# A nanobody against a bacterial DUF5615 protein

A phenylalanine stands out from one helix of this bacterial DUF5615 domain-containing protein, an aromatic ring with an arginine next to it and acidic residues nearby. This review follows rounds of mutation in a nanobody modelled against that surface, each compared with the best design so far. The structures came from models, and the effects on binding were predicted by scoring those interfaces, not measured.

Target sequence: MASVGHDVVWAGDWPEDPGDEIILARAYDDRGILVTLDKDFGELAVFRGSPHCGILRLVDFRASQQAAVCVQVLRKHADELAAGAIITAEPGILRIRNPHHPPS

Starting nanobody: QVQLVESGGGLVQAGDSLRLSCAASGRTSSIDIMGWFRQAPGKERERVASILIRRGSIDYADSVKGRFTISRDNAKRTLYLQMNTLKPEDTAVYYCAALLPGYEMYWGQGTQVTVSS

This is the structural model for those sequences.
């Protein structure tokens, strides 16, 4: 339950569709961990190097489960997210991609 | 699996233009993002330009904006980088890159671009 001083930003709070880079930039400006259902944010971070304070993608959870899953992941992995990890959570599976990915 | 093969590099003078091509083969329908990176001697590899395949969104590094143009052909198998007004600081090995689901990056072998003053 380490605190890193990050807020959580939900990508679904944005009404405009073509603003993925804008949403990601605003989450970064707020030092917030971005929570999303959409793979595009992680792809922008990995390929374009867009700055972020962590991305948590939720897959195949019901809407009623999403907040609880988010809390559980953050309780255990907030430091990794703050360091730039991208985490994908599915029922029964947690995938963590750390920022150390050497070019080949 | 995806294979990327770059071509079009060479030795040119400052102010010249050059067009790089990247031929993609394999499971190319799975590619989410394509782009160009470069690495100069003694420096880290840096992003030059990218395009999101489905949305068409294009991004450029500040150092090349207005001079370089990324594009794809109609068959969506070949990625291009049109490099205009080349400068000595553009000298590098240029790599084509593709991102597939699961955040897997694929790289070409690279093509050398050398810009003499």
């Amino acid at each position: 339950m380490a605190s890193v001083g990050h807020d959580v930003v939900w990508a679904g709070d944005w009404p405009e569709d073509p603003g993925d880079e804008i949403i990601l930039a605003r989450a970064y400006d707020d030092r917030g961990i971005l929570v999303t259902l959409d793979k595009d944010f992680g792809e922008l971070a990995v390929f374009r190097g867009s700055p972020h304070c962590g991305i948590l993608r939720l897959v195949d959870f019901r809407a009623s489960q999403q907040a609880a899953v988010c809390v559980q992941v953050l309780r255990k992995h907030a430091d990794e997210l703050a360091a730039g990890a991208i985490i994908t959570a599915e029922p029964g599976i947690l995938r963590i991609r750390n920022p150390h990915h050497p070019p080949s | 699996q995806v294979q990327l093969v770059e071509s079009g590099g060479g030795l040119v003078q400052a102010g010249d233009s050059l067009r790089l091509s990247c031929a993609a083969s394999g499971r190319t329908s799975s590619i989410d993002i394509m782009g160009w990176f470069r690495q100069a001697p003694g420096k880290e590899r840096e992003r030059v330009a990218s395009i999101l395949i489905r949305r068409g969104s294009i991004d450029y590094a500040d150092s090349v904006k207005g001079r370089f143009t990324i594009s794809r052909d109609n068959a969506k198998r070949t990625l291009y980088l049109q490099m205009n007004t080349l400068k000595p600081e553009d000298t590098a090995v240029y790599y084509c890159a593709a991102l597939l689901p699961g955040y897997e990056m694929y790289w070409g072998q690279g093509t050398q671009v050398t810009v003499s003053s």

Numbering runs sequentially along each chain, without an antibody numbering scheme.

In the starting model, the nanobody's I33, F37, S50, A97, L99 and M105 surrounded target F47. Its CDR2 loop met target R48 and, through R55, a group of target aspartates. In CDR1, D32 formed a salt bridge with target K39.

## The helix face under CDR1 and CDR3

Round 1 introduced G35N in CDR1, which was predicted to be deleterious. The glycine had only grazed target F47, and with asparagine the nanobody had no reliable pose. A polar side chain may have been hard to fit so close to the ring.

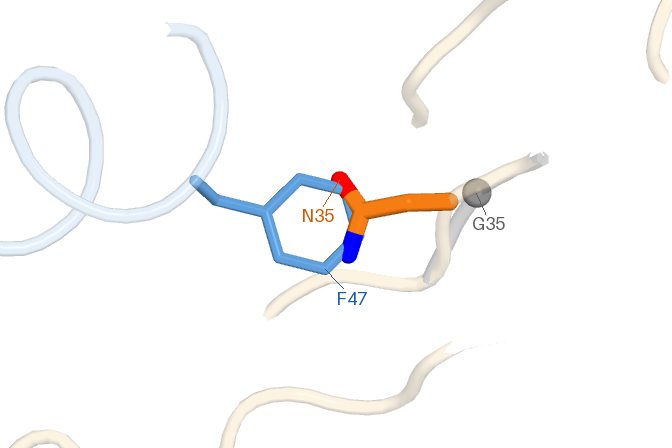
G35N beside target F47, overlaid on the earlier pose, with the old residue in gray, the new one in orange and the target's residues in blue. Each close-up shows one of several predicted models, with close polar atoms joined by dashes; some don't hold up in repeat predictions, and the text doesn't count them.

Y103T, the CDR3 mutation of round 2, was also predicted to be deleterious. The tyrosine had lain against target G42, E43, V46, I86 and R97, and the variant could not be placed with confidence. A target glycine leaves room for a broad ring to rest on the helix, and threonine was probably too short to cover that surface.

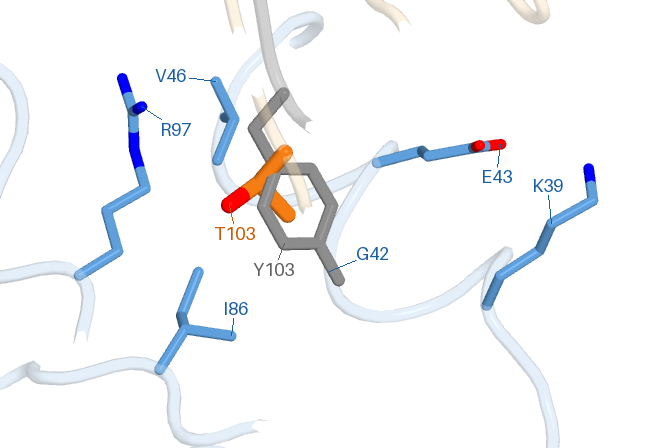
Y103T with target K39, G42, E43, V46, I86 and R97.

Round 3 combined A98I and Y103I, with a deleterious predicted effect. Nanobody A98 had made only marginal contact with target F47, and no dependable pose emerged for the pair. Isoleucine at 103 was hydrophobic but lacked tyrosine's reach and flat face, although the added bulk at 98 could also have been responsible.

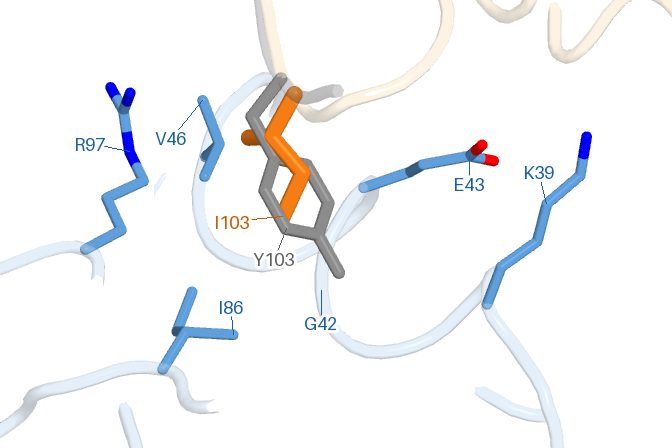
Y103I with target K39, G42, E43, V46, I86 and R97.

## CDR2 beside target R48

The prediction for I58W in round 4 was neutral. The isoleucine had just brushed target R48, and the tryptophan found no consistent contact. Nanobody S50 and S57 lost their hydrogen bonds to R48, while D59 gained a salt bridge to it and L99 picked up target V46. These shifts may have cancelled out.

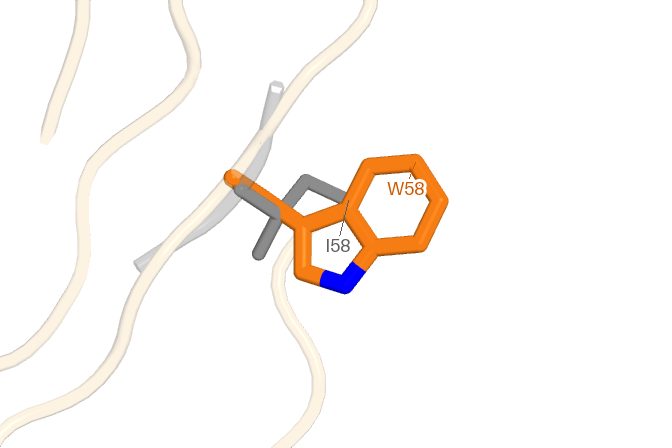
I58W, with the old binder overlaid on the new pose and no target residue near enough to draw.

Round 5 made the mutation D59E, again predicted to be neutral. The aspartate had rested against target R48, close to the like charge of target E21. The longer glutamate added a salt bridge to R48 but remained near E21, which may have limited the gain.

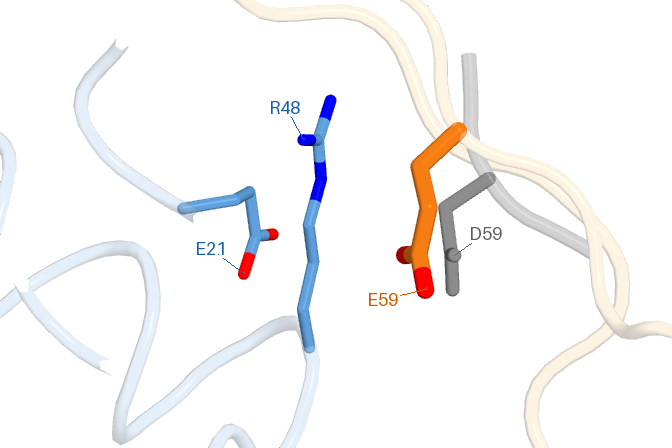
D59E with target E21 and R48.

L52D followed in round 6 and was predicted to be neutral as well. The mutation gave up packing on target L44 and put a negative charge near target E43. The nanobody also lost its serine hydrogen bonds to target R48, but L99 reached target V46 and Y103 bonded to the backbone of target K39, perhaps compensating. With nothing yet carried forward, the starting sequence remained the best design so far.

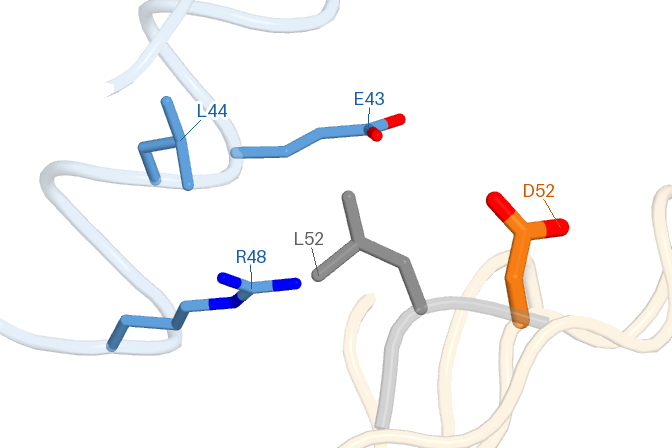
L52D with target E43, L44 and R48.

## Contacts around target E43

In round 7, D32Y and Y103N together were predicted to be deleterious. They removed both the salt bridge to target K39 and the ring lying over target G42 and V46, and the model settled on no convincing pose. Either loss could have been enough.

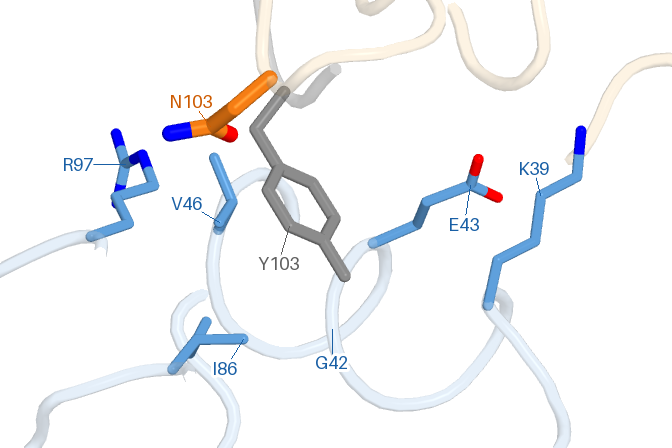
Y103N overlaid on the earlier pose, with target K39, G42, E43, V46, I86 and R97.

For L99H in round 8, the predicted effect was deleterious. The CDR3 leucine had packed against target E43 and F47, whereas histidine left the pose uncertain. Its rigid, polar ring was probably a poor substitute for an aliphatic side chain there.

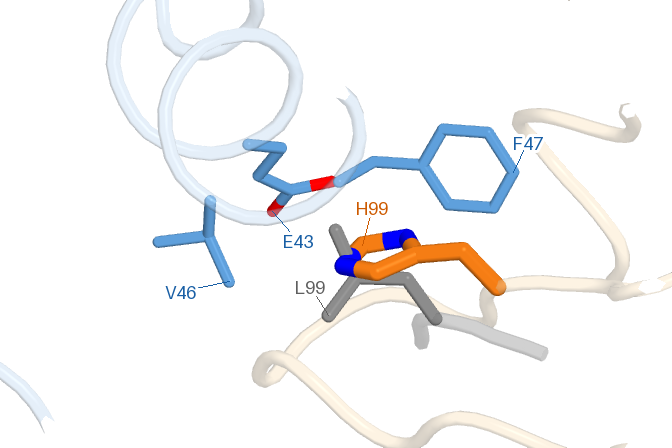
L99H with target E43, V46 and F47.

## CDR2 and the acidic edge

Round 9 paired M34S in CDR1 with R54E in CDR2, and the combination was predicted to be strongly beneficial. The methionine had scarcely touched target F47, while the serine hydrogen-bonded to target E43. The arginine had lacked a stable contact, while the glutamate packed along target D38, K39 and D40 and made a backbone hydrogen bond to D40.

Nearby, the backbone of nanobody I53 bonded to target D40 and E43, and L52 gained packing on E43. Nanobody D32 and I33 came away from E43, relieving a like-charge contact for D32. Adding a glutamate beside aspartates would not normally help, so a closer seating of CDR2 seemed a likelier explanation than charge. Neither mutation was tested alone, and both were carried into the new best design so far.

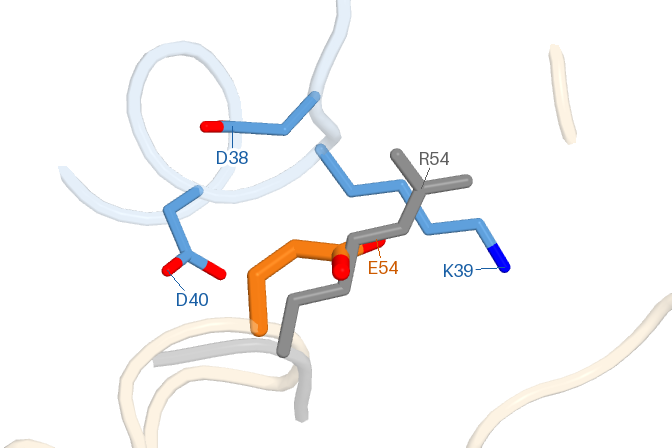
R54E with target D38, K39 and D40, the old binder overlaid on the new pose.

I53L and Y103R, in round 10, were predicted to be strongly deleterious. The isoleucine had bonded through its backbone to target D40 and E43. The tyrosine by then packed on target K39, G42, R57 and I86, with hydrogen bonds to the K39 backbone and to R97. No trustworthy pose remained. An arginine among those basic target residues was a plausible cause, but the leucine's share was not isolated.

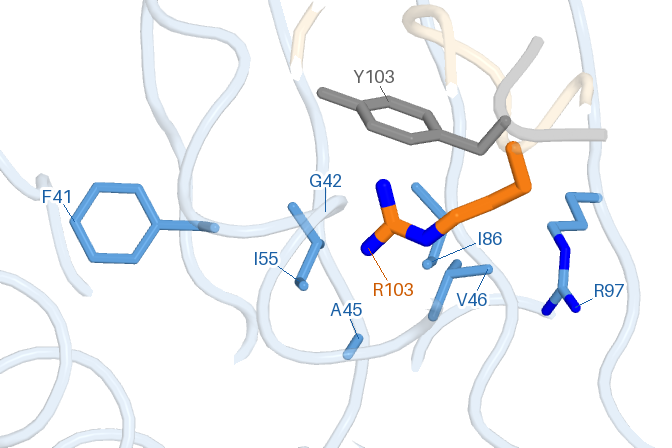
Y103R overlaid on the earlier pose, with target F41, G42, A45, V46, I55, I86 and R97.

Round 11 tested L52P, which was predicted to be deleterious. The leucine now spanned target D40, E43, L44 and R48, but proline kept only faint contact with D40 and R48. Nanobody S50 lost a backbone hydrogen bond to R48, and E54 showed like-charge contacts with target D38 and D40. Since aspartate had been tolerated at 52 in the earlier design, proline's backbone constraint may have mattered alongside the lost packing.

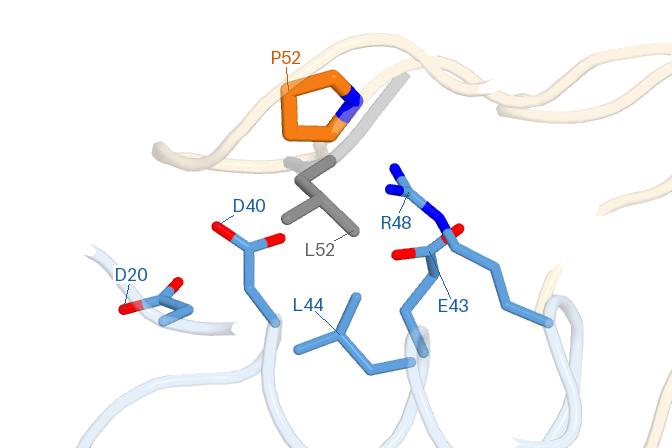
L52P with target D20, D40, E43, L44 and R48.

A neutral effect was predicted for I53F in round 12. The phenylalanine preserved the backbone hydrogen bonds to target D40 and E43 and added packing on target K39. Nanobody S34 exchanged its hydrogen bond to E43 for contact with target F47. Position 53 appeared to act mainly through its backbone, and isoleucine was retained.

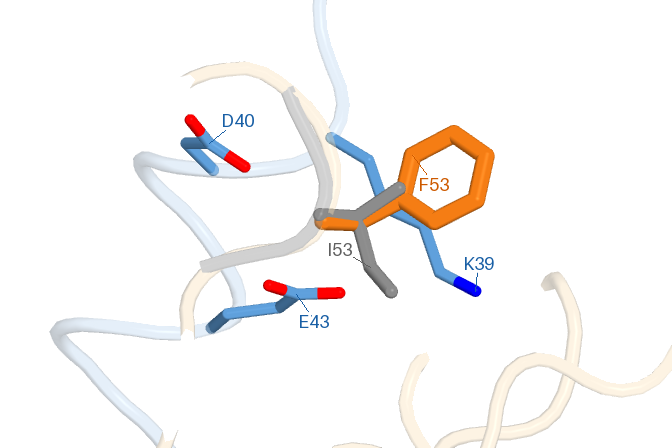
I53F with target K39, D40 and E43.

## Around target F47

The round 13 mutation, L99F, was predicted to be deleterious. Both side chains packed on target E43, V46 and F47, and the nanobody even gained some packing elsewhere, so the contacts did not explain the result. Taken with L99H, it suggested that this space suited leucine's shape better than a ring.

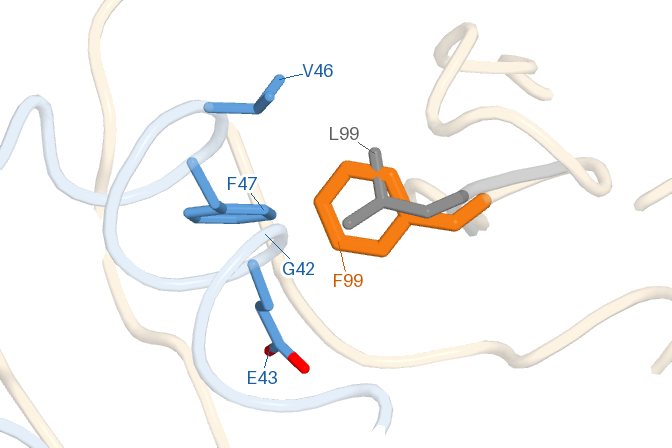
L99F with target G42, E43, V46 and F47.

In round 14, M105Q in CDR3 was predicted to be beneficial. Glutamine packed on target V46 and F47 just as methionine had, leaving no clear cause in the contacts. A side chain of similar length with a polar tip may have suited the border of the hydrophobic patch. Q105 joined the best design so far.

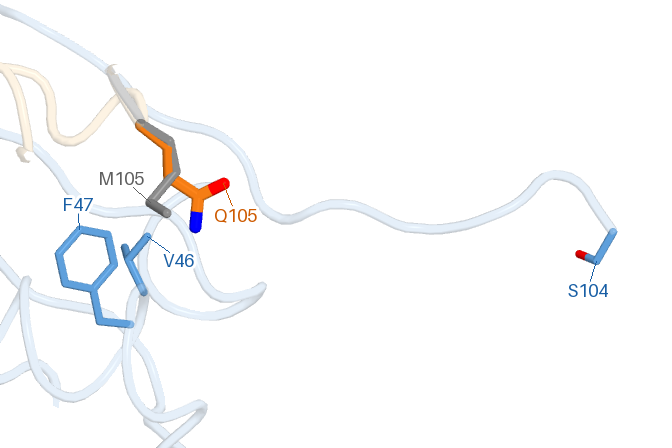
M105Q with target V46, F47 and S104.

Round 15 brought S50D in CDR2, with a beneficial predicted effect. The serine had hydrogen-bonded to target R48, whereas the aspartate formed a salt bridge with it and packed on both R48 and F47. Nanobody R47, in the framework, also gained packing on target F47. These gains apparently outweighed new like-charge contacts, between D50 and target E43 and between the two arginines, and the loss of nanobody I53's bond to E43. D50 was carried forward.

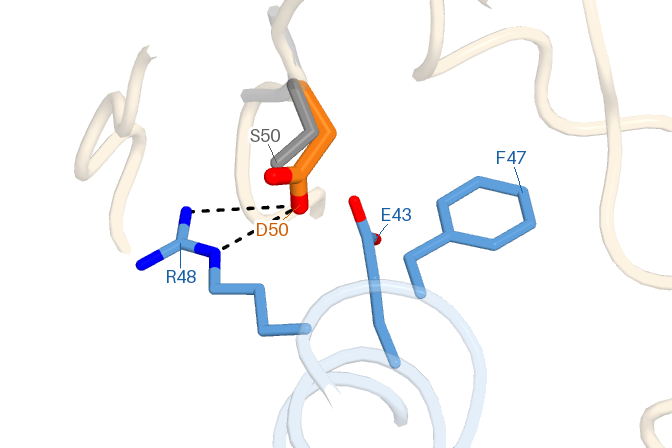
S50D with target E43, F47 and R48.

## The rim of the site

R55S was predicted to be neutral in round 16. The CDR2 arginine had formed salt bridges with target D17 and D20. Serine lost them but kept the backbone hydrogen bond to target D40 and added a side-chain bond to the same residue. That exchange may have been roughly even, and arginine stayed.

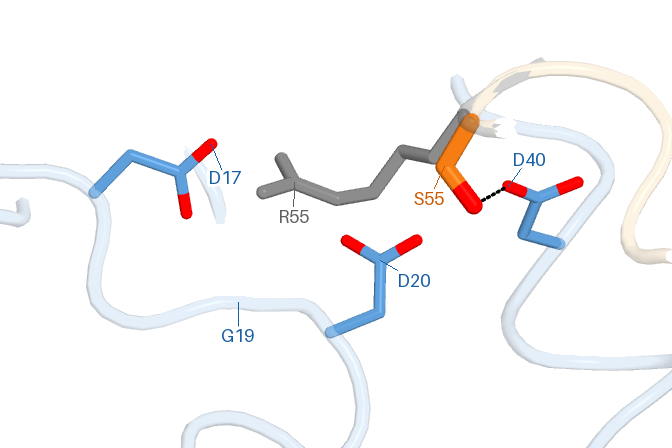
R55S with target D17, G19, D20 and D40.

Round 17 combined A98V and G102S in CDR3, and the pair was predicted to be strongly deleterious. Valine, like alanine, only skimmed target F47. The glycine had lightly touched target T88, R95 and R97, while serine held no lasting contact. Nanobody S34 lost its hydrogen bond to target E43, and D32 and I33 moved back against E43, as in the starting model. Extra bulk at 98 or reduced flexibility at 102 may have shifted the loops, but the two could not be separated.

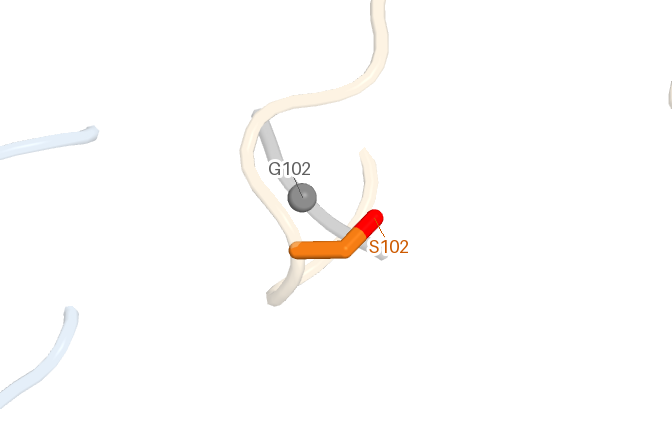
G102S, with the old binder overlaid on the new pose and no target residue near enough to draw.

## The resulting complex

The best design overall came from round 15 and carried M34S, S50D, R54E and M105Q. It was predicted to be far better than the starting nanobody, with a confidently modelled interface.

Final nanobody: QVQLVESGGGLVQAGDSLRLSCAASGRTSSIDISGWFRQAPGKERERVADILIERGSIDYADSVKGRFTISRDNAKRTLYLQMNTLKPEDTAVYYCAALLPGYEQYWGQGTQVTVSS

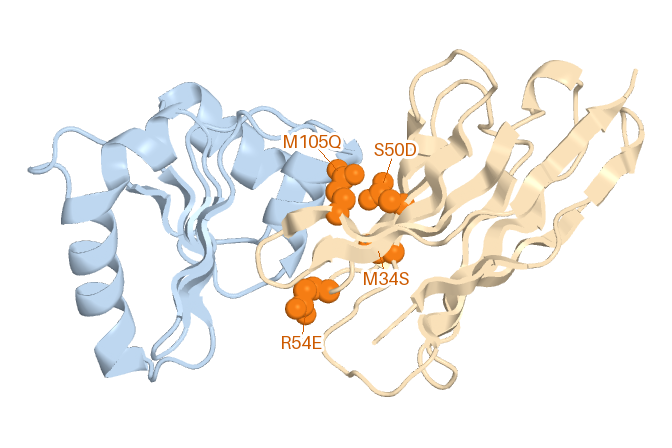
The whole final complex, with the target in pale blue, the nanobody in pale orange and the side chains that differ from the start as orange spheres.

## What this target wants from a binder

The predictions favored a close fit around target V46 and F47, supplied by nanobody F37, A97, L99 and Q105. Leucine outperformed either ring tried at 99, and glutamine outperformed methionine at 105. They also favored tyrosine at 103, lying across target G42 and I86. Every variant that replaced it lost a reliable pose, although only Y103T tested the position alone.

On the polar side, the models preferred aspartate at nanobody position 50, paired with target R48, while a salt bridge to the same arginine from 59 brought no clear gain. They favored S34 and E54 as a pair, with the backbone of nanobody residues 53 to 55 hydrogen-bonded to target D40. The side chains at 53, 55, 58 and 59 each tolerated the substitution tested alone.

The predictions argued against asparagine in place of nanobody G35, proline at 52, and the combined enlargement of A98 and G102.